Engineer: What draws my eye on this target is a tryptophan on a helix otherwise crowded with arginines. The protein is a holo-[acyl-carrier-protein] synthase from a Candidatus Omnitrophota bacterium, an enzyme family that attaches the phosphopantetheine arm to acyl carrier protein. These are the sequences we begin with.

Target: MHLTTGIDLVEVKRMKAAVERWGERLLNRVFTPQEIEYSTRGASFYPLRNPRRRRGIPETCGVSSNMVYQHLAGRFAAKEATIKCLGEEIKQRPMAWKDIEIVNNSEGKPEIRFNQKKRRNKKRISLTISHTKDYAVAQAIAYS

Starting binder: QPPESYDDLEDQALEVYFGNDDIPKKEKKKKARKVLKKIKKFQKKHGNEQDFSKALSALREVLQ

A model of the two together, with the target as the first chain:
């Protein structure tokens, strides 16, 4: 059995700052529509609910929380951990952040879904994500 | 090869600013200088109609 690992730590404030700077450009560059929908589910995004011109994403969820940025940071950490974990494969065939989609299964566990056109290696990857109000961390373990 | 568009350059600045946290700061700054040079070249060739203020501000933060 061959094992490789990757880990990434992301400050939630850094995710918030990047979203405030670029808004939808950052969100659409980094995340798939499903990831954005999951991370914002149950939250009030004033630009989404009120389509007036807005430059940032307001702080939200239904009862006011920072959870949107925690969820986004967690998914970003997972993408970065996966990229590090795949090391040599990434050098030969680079992947964009959107090529590595994080989806929750029926039990709520995050799993990786790859853009199949860009992935040749069939290594299985195990993923774990955790976060606090300040940090998100993800670990990816590839095995064959 | 098509020249890099406004969107390409804005995305490159975003990637330098937001990604690359685990590389040495010297290497990150080198990436930032490369994108900054590309933006300046774009502006010289095409004028300043495209708004790079967010990208330029982000790159300057990296270069501090």
């Amino acid at each position: 059995m061959h094992l490789t690992t990757g880990i990434d730590l992301v400050e939630v404030k850094r995710m918030k700052a990047a979203v405030e700077r670029w808004g939808e450009r950052l969100l659409n560059r980094v995340f798939t529509p499903q990831e954005i929908e999951y991370s914002t589910r149950g939250a009030s995004f004033y630009p989404l609910r009120n389509p007036r011109r807005r430059r940032g994403i307001p702080e939200t969820c239904g009862v006011s929380s920072n959870m949107v940025y925690q969820h986004l940071a967690g998914r970003f950490a997972a993408k970065e951990a996966t990229i590090k974990c795949l090391g040599e494969e990434i050098k030969q065939r680079p992947m964009a952040w959107k090529d590595i989609e994080i989806v929750n299964n029926s039990e709520g566990k995050p799993e990786i879904r790859f853009n199949q056109k860009k992935r040749r290696n069939k290594k299985r990857i195990s993923l774990t994500i955790s976060h606090t109000k300040d940090y998100a961390v993800a670990q990816a373990i590839a095995y064959s | 090869q098509p020249p890099e568009s406004y969107d390409d350059l804005e995305d490159q600045a975003l990637e330098v600013y937001f990604g690359n946290d685990d590389i040495p700061k010297k290497e990150k700054k080198k990436k930032a200088r490369k994108v900054l040079k590309k933006i300046k070249k774009f502006q010289k060739k095409h004028g300043n109609e495209q708004d790079f203020s967010k990208a330029l501000s982000a790159l300057r933060e990296v270069l501090q």

Analyst: That tryptophan is the target's W22, with R14, R21, R25 and R29 around it. Nearby lie a greasy patch (M15, A18, L26, V30, F76), a second tryptophan, W97, and two acids, E11 and E80. The binder is a small three-helix protein that lays helix 1 along this surface, with helix 3 beside it. Poses and binding effects alike are computed estimates, and only experiments could confirm them. Every change we discuss is in the binder.

Engineer: The first candidate pairs F18G with K54D. F18, on helix 1, fills the greasy patch, touching R14, M15, A18, L26, V30 and F76 of the target. K54, on helix 3, lies against the target's R21. What happens to affinity?

Analyst: It is predicted to fall sharply, so the start remains the running best. Neither new residue can be placed reliably. Glycine has no side chain to fill a greasy patch, which may be the main problem, but the pair was never separated.

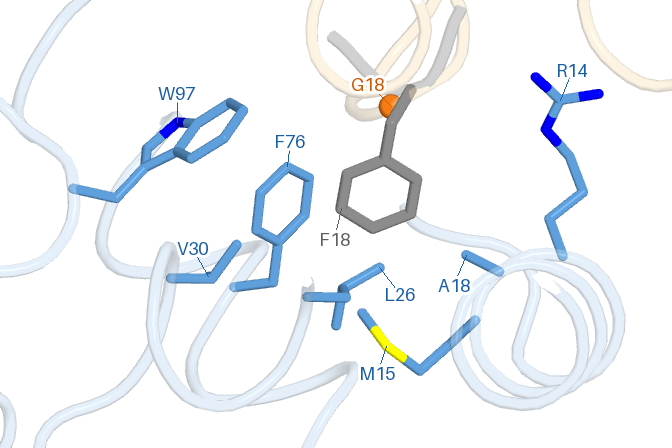
Close-up of F18G, old side chain gray, new residue orange, and target residues including M15, L26 and F76 blue. These views use one predicted model apiece and draw its polar contacts as dashes; a bond that most other predictions lack is treated as absent in the text.

Engineer: Next is E15R alone. E15, on helix 1, forms a salt bridge with the target's R29 and touches W97. Gain, loss or neutral?

Analyst: A predicted loss; the start stays. R15 turns to the target's E80 in a new salt bridge and keeps W97, but D11 gives up its salt bridge with R25 and S57 its hydrogen bond to R21. A likely reason is that a positive charge suits an arginine-lined surface poorly.

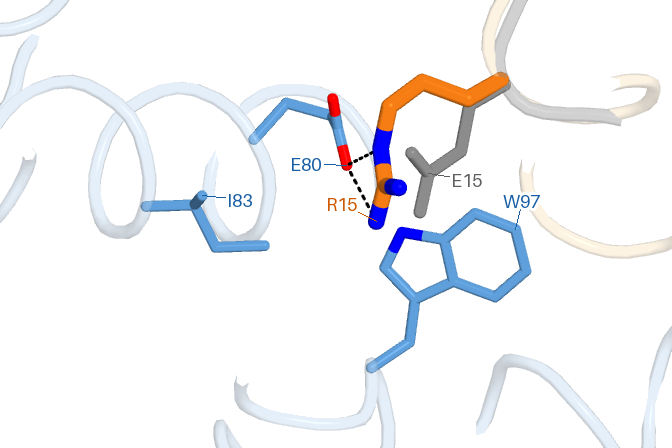
Close-up of E15R with the target's E80, I83 and W97, the old binder laid onto the new pose.

Engineer: Now L14W with F18L, both on helix 1. L14 touches the target's W22, R25, L26 and R29, and F18 still fills the greasy patch. How should this compare with the running best?

Analyst: Likely improved, so both changes carry forward. The pose shifts: W14 meets the target's L26 and W97, and L18 keeps only L26. Other contacts disappear too, including E10 against W22, so the contacts don't explain the predicted gain, nor can it be split between the two changes.

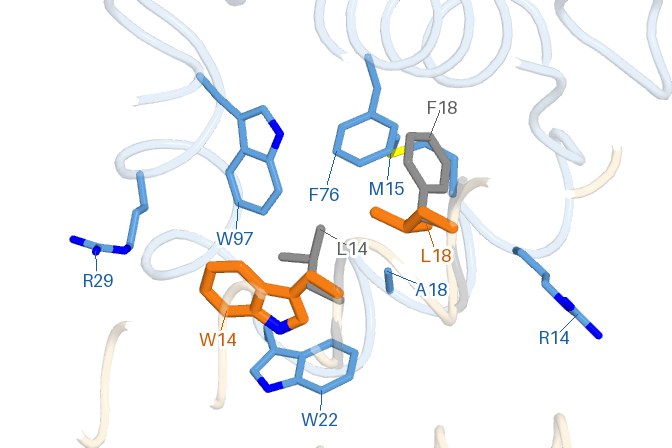
Close-up of L14W and F18L with target residues including M15, W22, F76 and W97, the old binder laid onto the new pose.

Engineer: The next candidate is W14F with A58I. W14 touches the target's L26 and W97; A58, on helix 3, has no lasting contact. What does that do to affinity?

Analyst: It is predicted to lower it by a large margin, and the running best stands. F14 holds L26 and W97 and adds W22, which I58 also reaches. More contact with a worse result is something these contacts can't account for, and the two changes came together.

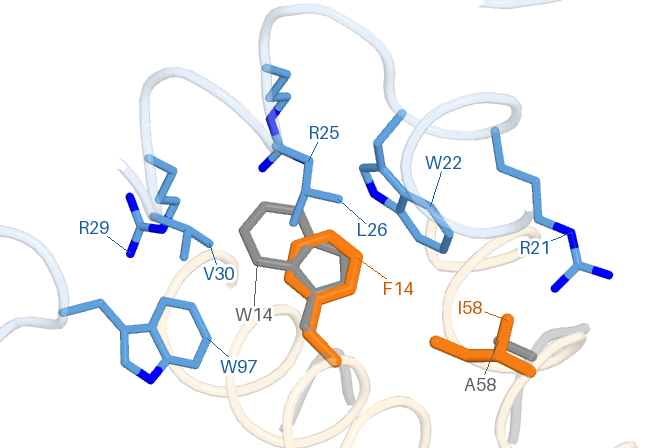
Close-up of W14F and A58I with target residues including W22, L26, R29 and W97.

Engineer: Then Y17H, a single change on helix 1. Y17 has no lasting contact in this pose. Which label fits?

Analyst: Loss, and a large one by prediction; Y17 stays. The pose shifts, H17 lies against the target's R29 and W97, and its backbone hydrogen-bonds to R29. D21 and S53 gain partners as well. The contacts give no reason for the drop.

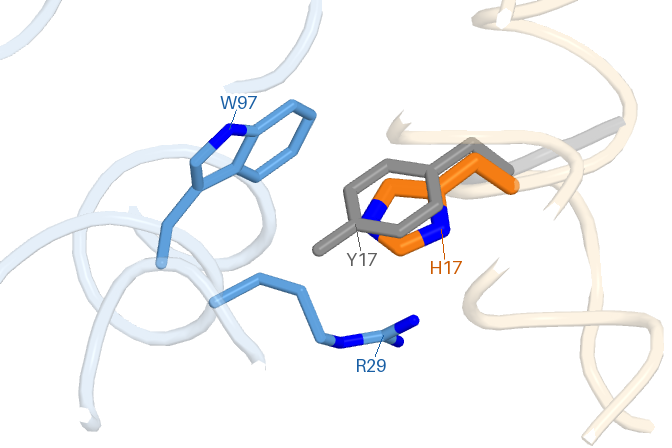
Close-up of Y17H with the target's R29 and W97, the old binder laid onto the new pose.

Engineer: K54R and S57P come together on helix 3. Neither K54 nor S57 touches the target steadily here. Where does that land against the running best?

Analyst: Likely impaired, and badly, so neither is kept. In a shifted pose, R54 forms a salt bridge with the target's D8, hydrogen-bonds to the backbone of L9 and reaches F76 and E80, while P57 meets W97. Proline tends to disrupt helices, which may outweigh those contacts.

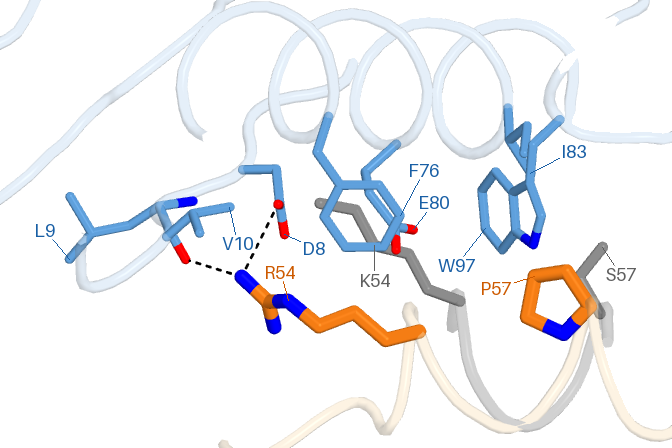
Close-up of K54R and S57P with target residues including D8, L9, E80 and W97, the old binder laid onto the new pose.

Engineer: What about E15N with L18M? E15 has no lasting contact now, and L18 touches the target's L26.

Analyst: Affinity is predicted to drop, though less drastically, and the running best is unchanged. N15 meets the target's W97, M18 spreads over R14, M15, A18 and F76, and Y17 gains a hydrogen bond to R21. On contacts alone this looks richer, so the result goes unexplained.

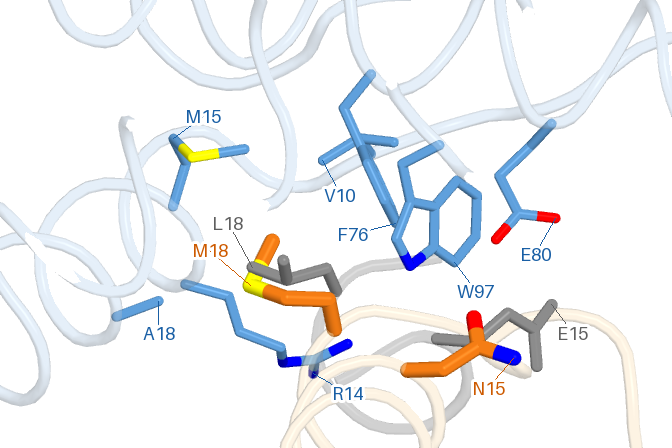
Close-up of L18M and E15N with target residues including M15, F76, E80 and W97.

Engineer: D11W swaps an acid on helix 1 for a large aromatic. D11 shows no lasting contact in the current pose, though it bridged R25 and R29 in the starting one. Gain, loss or neutral?

Analyst: Loss, predicted to be large; D11 stays. W11 covers the target's R29, V30 and W97, so it doesn't lack contact. What it lacks is negative charge, which probably matters beside so many arginines.

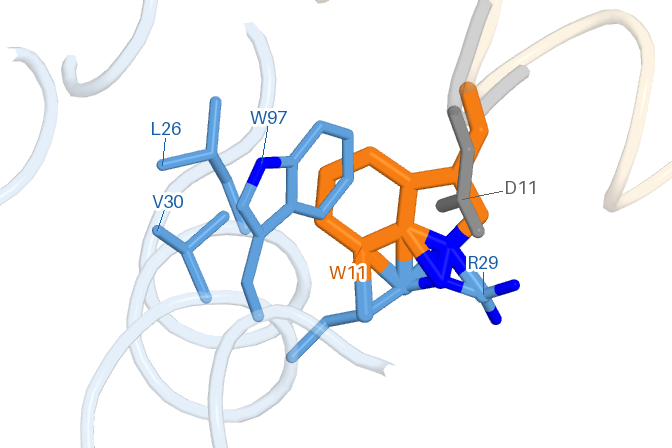
Close-up of D11W with the target's L26, R29, V30 and W97.

Engineer: E15Q comes with L56E. Neither E15 nor L56, on helix 3, has a steady partner on the target. How does it compare?

Analyst: Likely improved, and both changes join the running best. Q15 hydrogen-bonds to the target's E80 and touches W97; E56 still reaches nothing. Glutamine can approach an acid without the repulsion a glutamate would meet, a plausible source of the gain, but L56E's share is unknown.

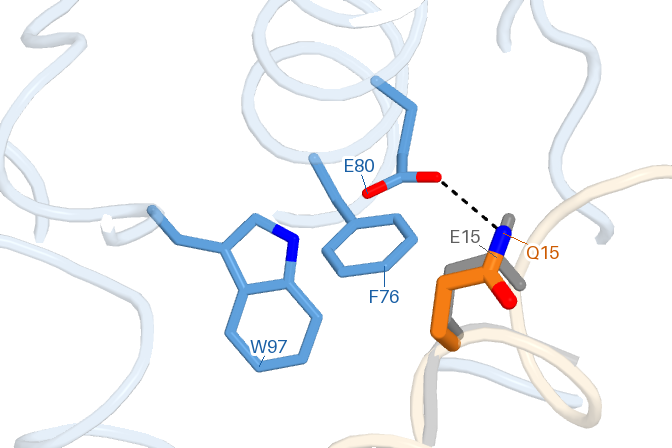
Close-up of E15Q with the target's F76, E80 and W97.

Engineer: Now L18I with N20H. L18 currently sits against the target's R14, M15, A18 and F76. N20, in the loop after helix 1, uses its backbone to hydrogen-bond to D8. What happens to affinity?

Analyst: A predicted decrease, so neither goes forward. I18 keeps M15, A18 and F76 but not R14. H20 pairs backbone to backbone with the target's L9, displacing D21 from that role, and W14 loses W97. Those losses may contribute, though the two changes can't be told apart.

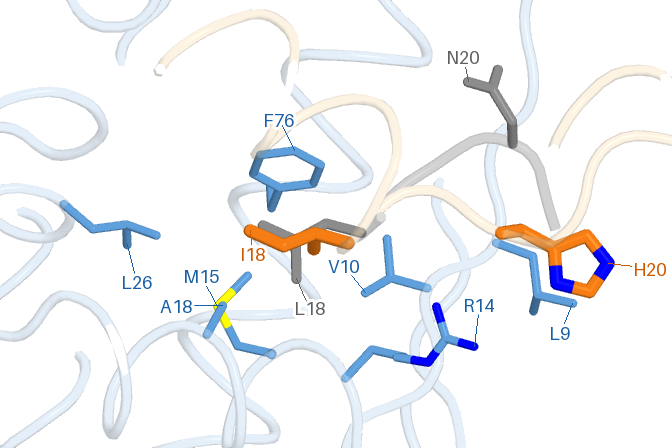
Close-up of L18I and N20H with target residues including L9, R14, M15 and F76.

Engineer: K28E is on helix 2, where K28 sits near the target's R14, positive beside positive. Which label?

Analyst: Neutral, by prediction, and K28 is retained. The pose differs and E28 finds no steady partner, so removing the like charge brings no visible benefit. This position probably lies at the margin of the interface.

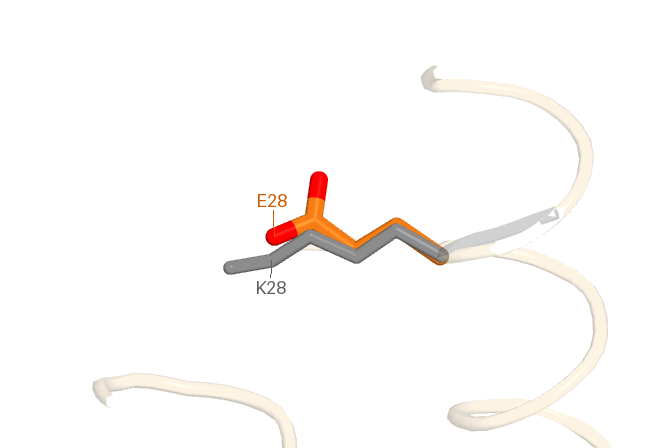
Close-up of K28E, the old binder laid onto the new pose, with no target residue near enough to be drawn.

Engineer: Next, L18E with D21W. L18 is in the greasy patch as before. D21, in the loop, pairs backbone to backbone with the target's L9 and bridges R14, but sits near the acid E11. Better or worse than the running best?

Analyst: Likely impaired, by a wide margin; the running best holds. Neither new residue can be placed with confidence. A charged glutamate is a poor match for M15, A18 and F76, a likely contributor, but D21W came with it.

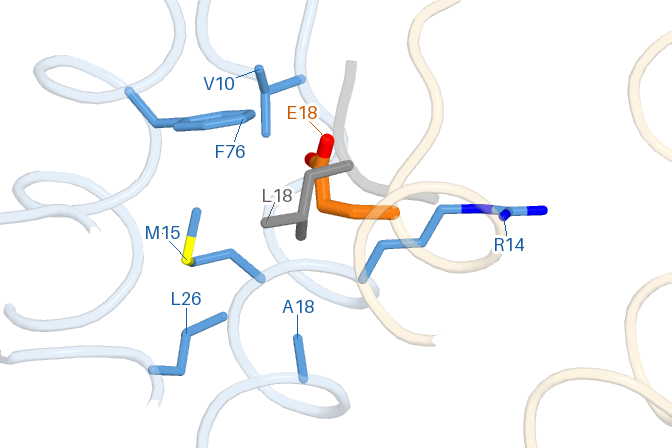
Close-up of L18E with target residues including R14, M15, A18 and F76.

Engineer: D21S with A58R, then. D21 has the same contacts, and A58 only grazes the target's R21 and W22. What does the pair do to affinity?

Analyst: It lowers it greatly, according to the predictions, and is dropped. Again, neither placement is reliable. Arginine at 58 would bring positive charge close to R21, which may hurt, but the effect of D21S alone remains unknown.

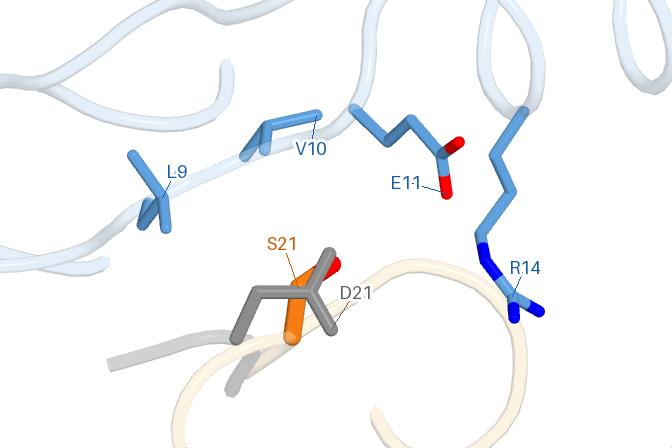
Close-up of D21S with the target's L9, V10, E11 and R14.

Engineer: N20L arrives with K54R. N20's backbone bonds to the target's D8; K54 now touches R21 and W22 and hydrogen-bonds to R21's backbone. Gain, loss or neutral?

Analyst: A loss is predicted, and the running best survives. In a different pose, L20 has no steady contact, while R54 bridges D8 and reaches L9, F76, E80 and W97. Leucine's greasy side chain may fit a polar loop poorly, but the candidate doesn't isolate it.

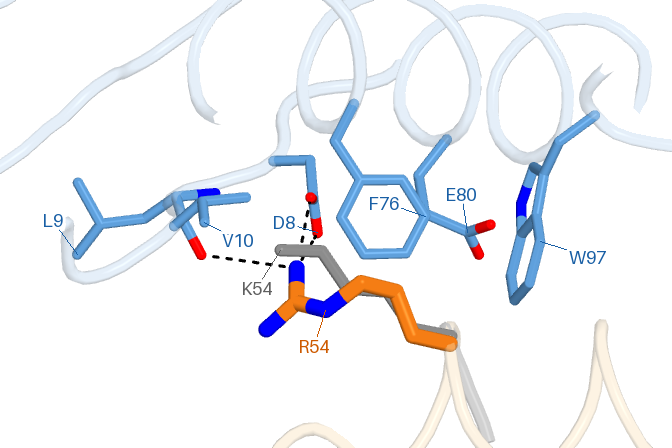
Close-up of K54R with target residues including D8, L9, E80 and W97, the old binder laid onto the new pose.

Engineer: W14M tests the tryptophan alone. W14 now covers the target's W22, R25, L26, R29, V30 and W97. How does methionine compare?

Analyst: Likely comparable, so W14 simply stays. M14 keeps W22, R25, L26 and W97. Methionine is also large and greasy, which probably lets it stand in.

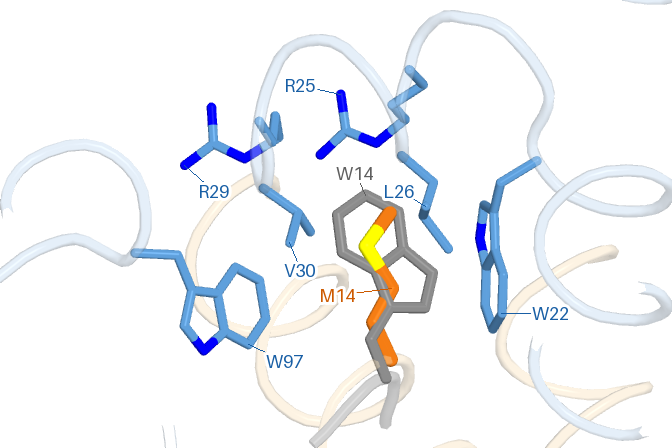
Close-up of W14M with target residues including W22, L26, R29 and W97.

Engineer: D11E and Y17Q are both on helix 1. D11 bridges the target's R29 and touches W97. Y17 touches R14, A17 and A18, hydrogen-bonds to R21, and bonds to R14 through its backbone. Does affinity move?

Analyst: Down, by a large predicted amount, so both originals remain. E11 keeps D11's contacts. Q17 keeps the R21 hydrogen bond but loses the touch on R14 and A17 and the backbone bond. Losing the aromatic ring may be part of it, though the changes came as a pair.

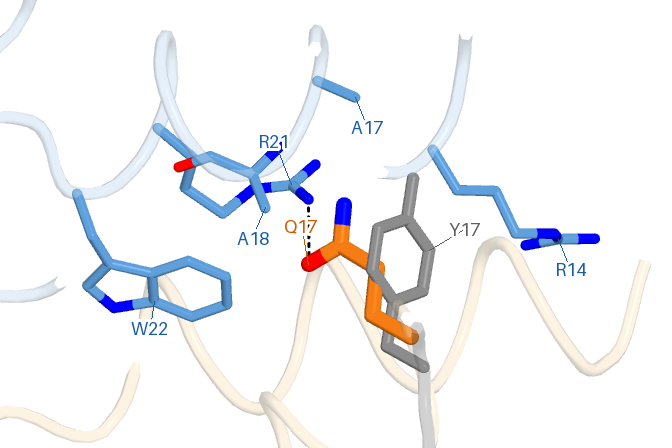
Close-up of Y17Q with the target's R14, A17, A18, R21 and W22.

Engineer: And D21G by itself? D21 still pairs with the target's L9, bridges R14 and sits near E11.

Analyst: Gain, by prediction, and G21 enters the running best. The backbone pairing with L9 survives without the side chain, and N20 adds a hydrogen bond to the target's K84. Removing a negative charge near E11 may matter more than losing the bridge to R14.

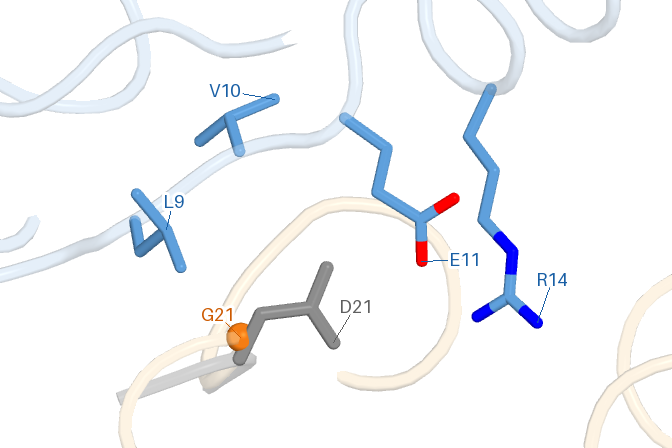
Close-up of D21G with the target's L9, V10, E11 and R14.

Engineer: So which design comes out on top?

Analyst: The running best as it now stands, with L14W, E15Q, F18L, D21G and L56E. It is predicted to bind far better than the start.

Final binder: QPPESYDDLEDQAWQVYLGNGDIPKKEKKKKARKVLKKIKKFQKKHGNEQDFSKAESALREVLQ

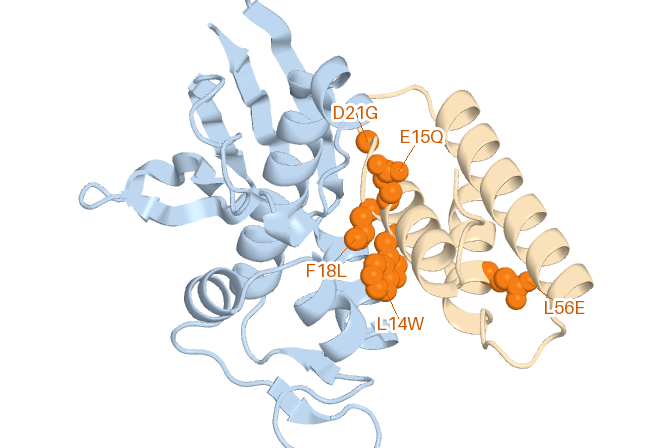
The whole final complex, target pale blue and binder pale orange, with side chains that differ from the start as orange spheres.

Engineer: What does this target want from a binder?

Analyst: The predictions favor acids facing the arginines: D7, E10 and D11 on helix 1 and E61 on helix 3 do this in the final model. Only D11 was tested. Replacing it with tryptophan alone is costly, while D11E remains unresolved because Y17Q came with it.

Between those acids, position 14 wants a large greasy side chain. Tryptophan and methionine look equivalent; phenylalanine fared badly, but only alongside A58I. At 18, leucine is the favored fit for the patch around M15, A18 and F76. Glycine, glutamate, methionine and isoleucine all came in losing pairs, so avoiding them is a cautious reading. Tyrosine at 17 is worth keeping, since histidine alone is heavily penalized.

Near E80, position 15 favors neutral, polar glutamine, with the caveat that L56E came too; arginine there is predicted to hurt. In the loop, the predictions favor glycine at 21, where the backbone does the work, and keeping N20, whose replacements appeared only in losing pairs.

On helix 3, K54 and A58 are best left alone for now, and proline at 57 is a risk, though none was tested singly. Position 28 seems tolerant. Above all, new contacts are no guarantee: several candidates gained them and still ranked worse.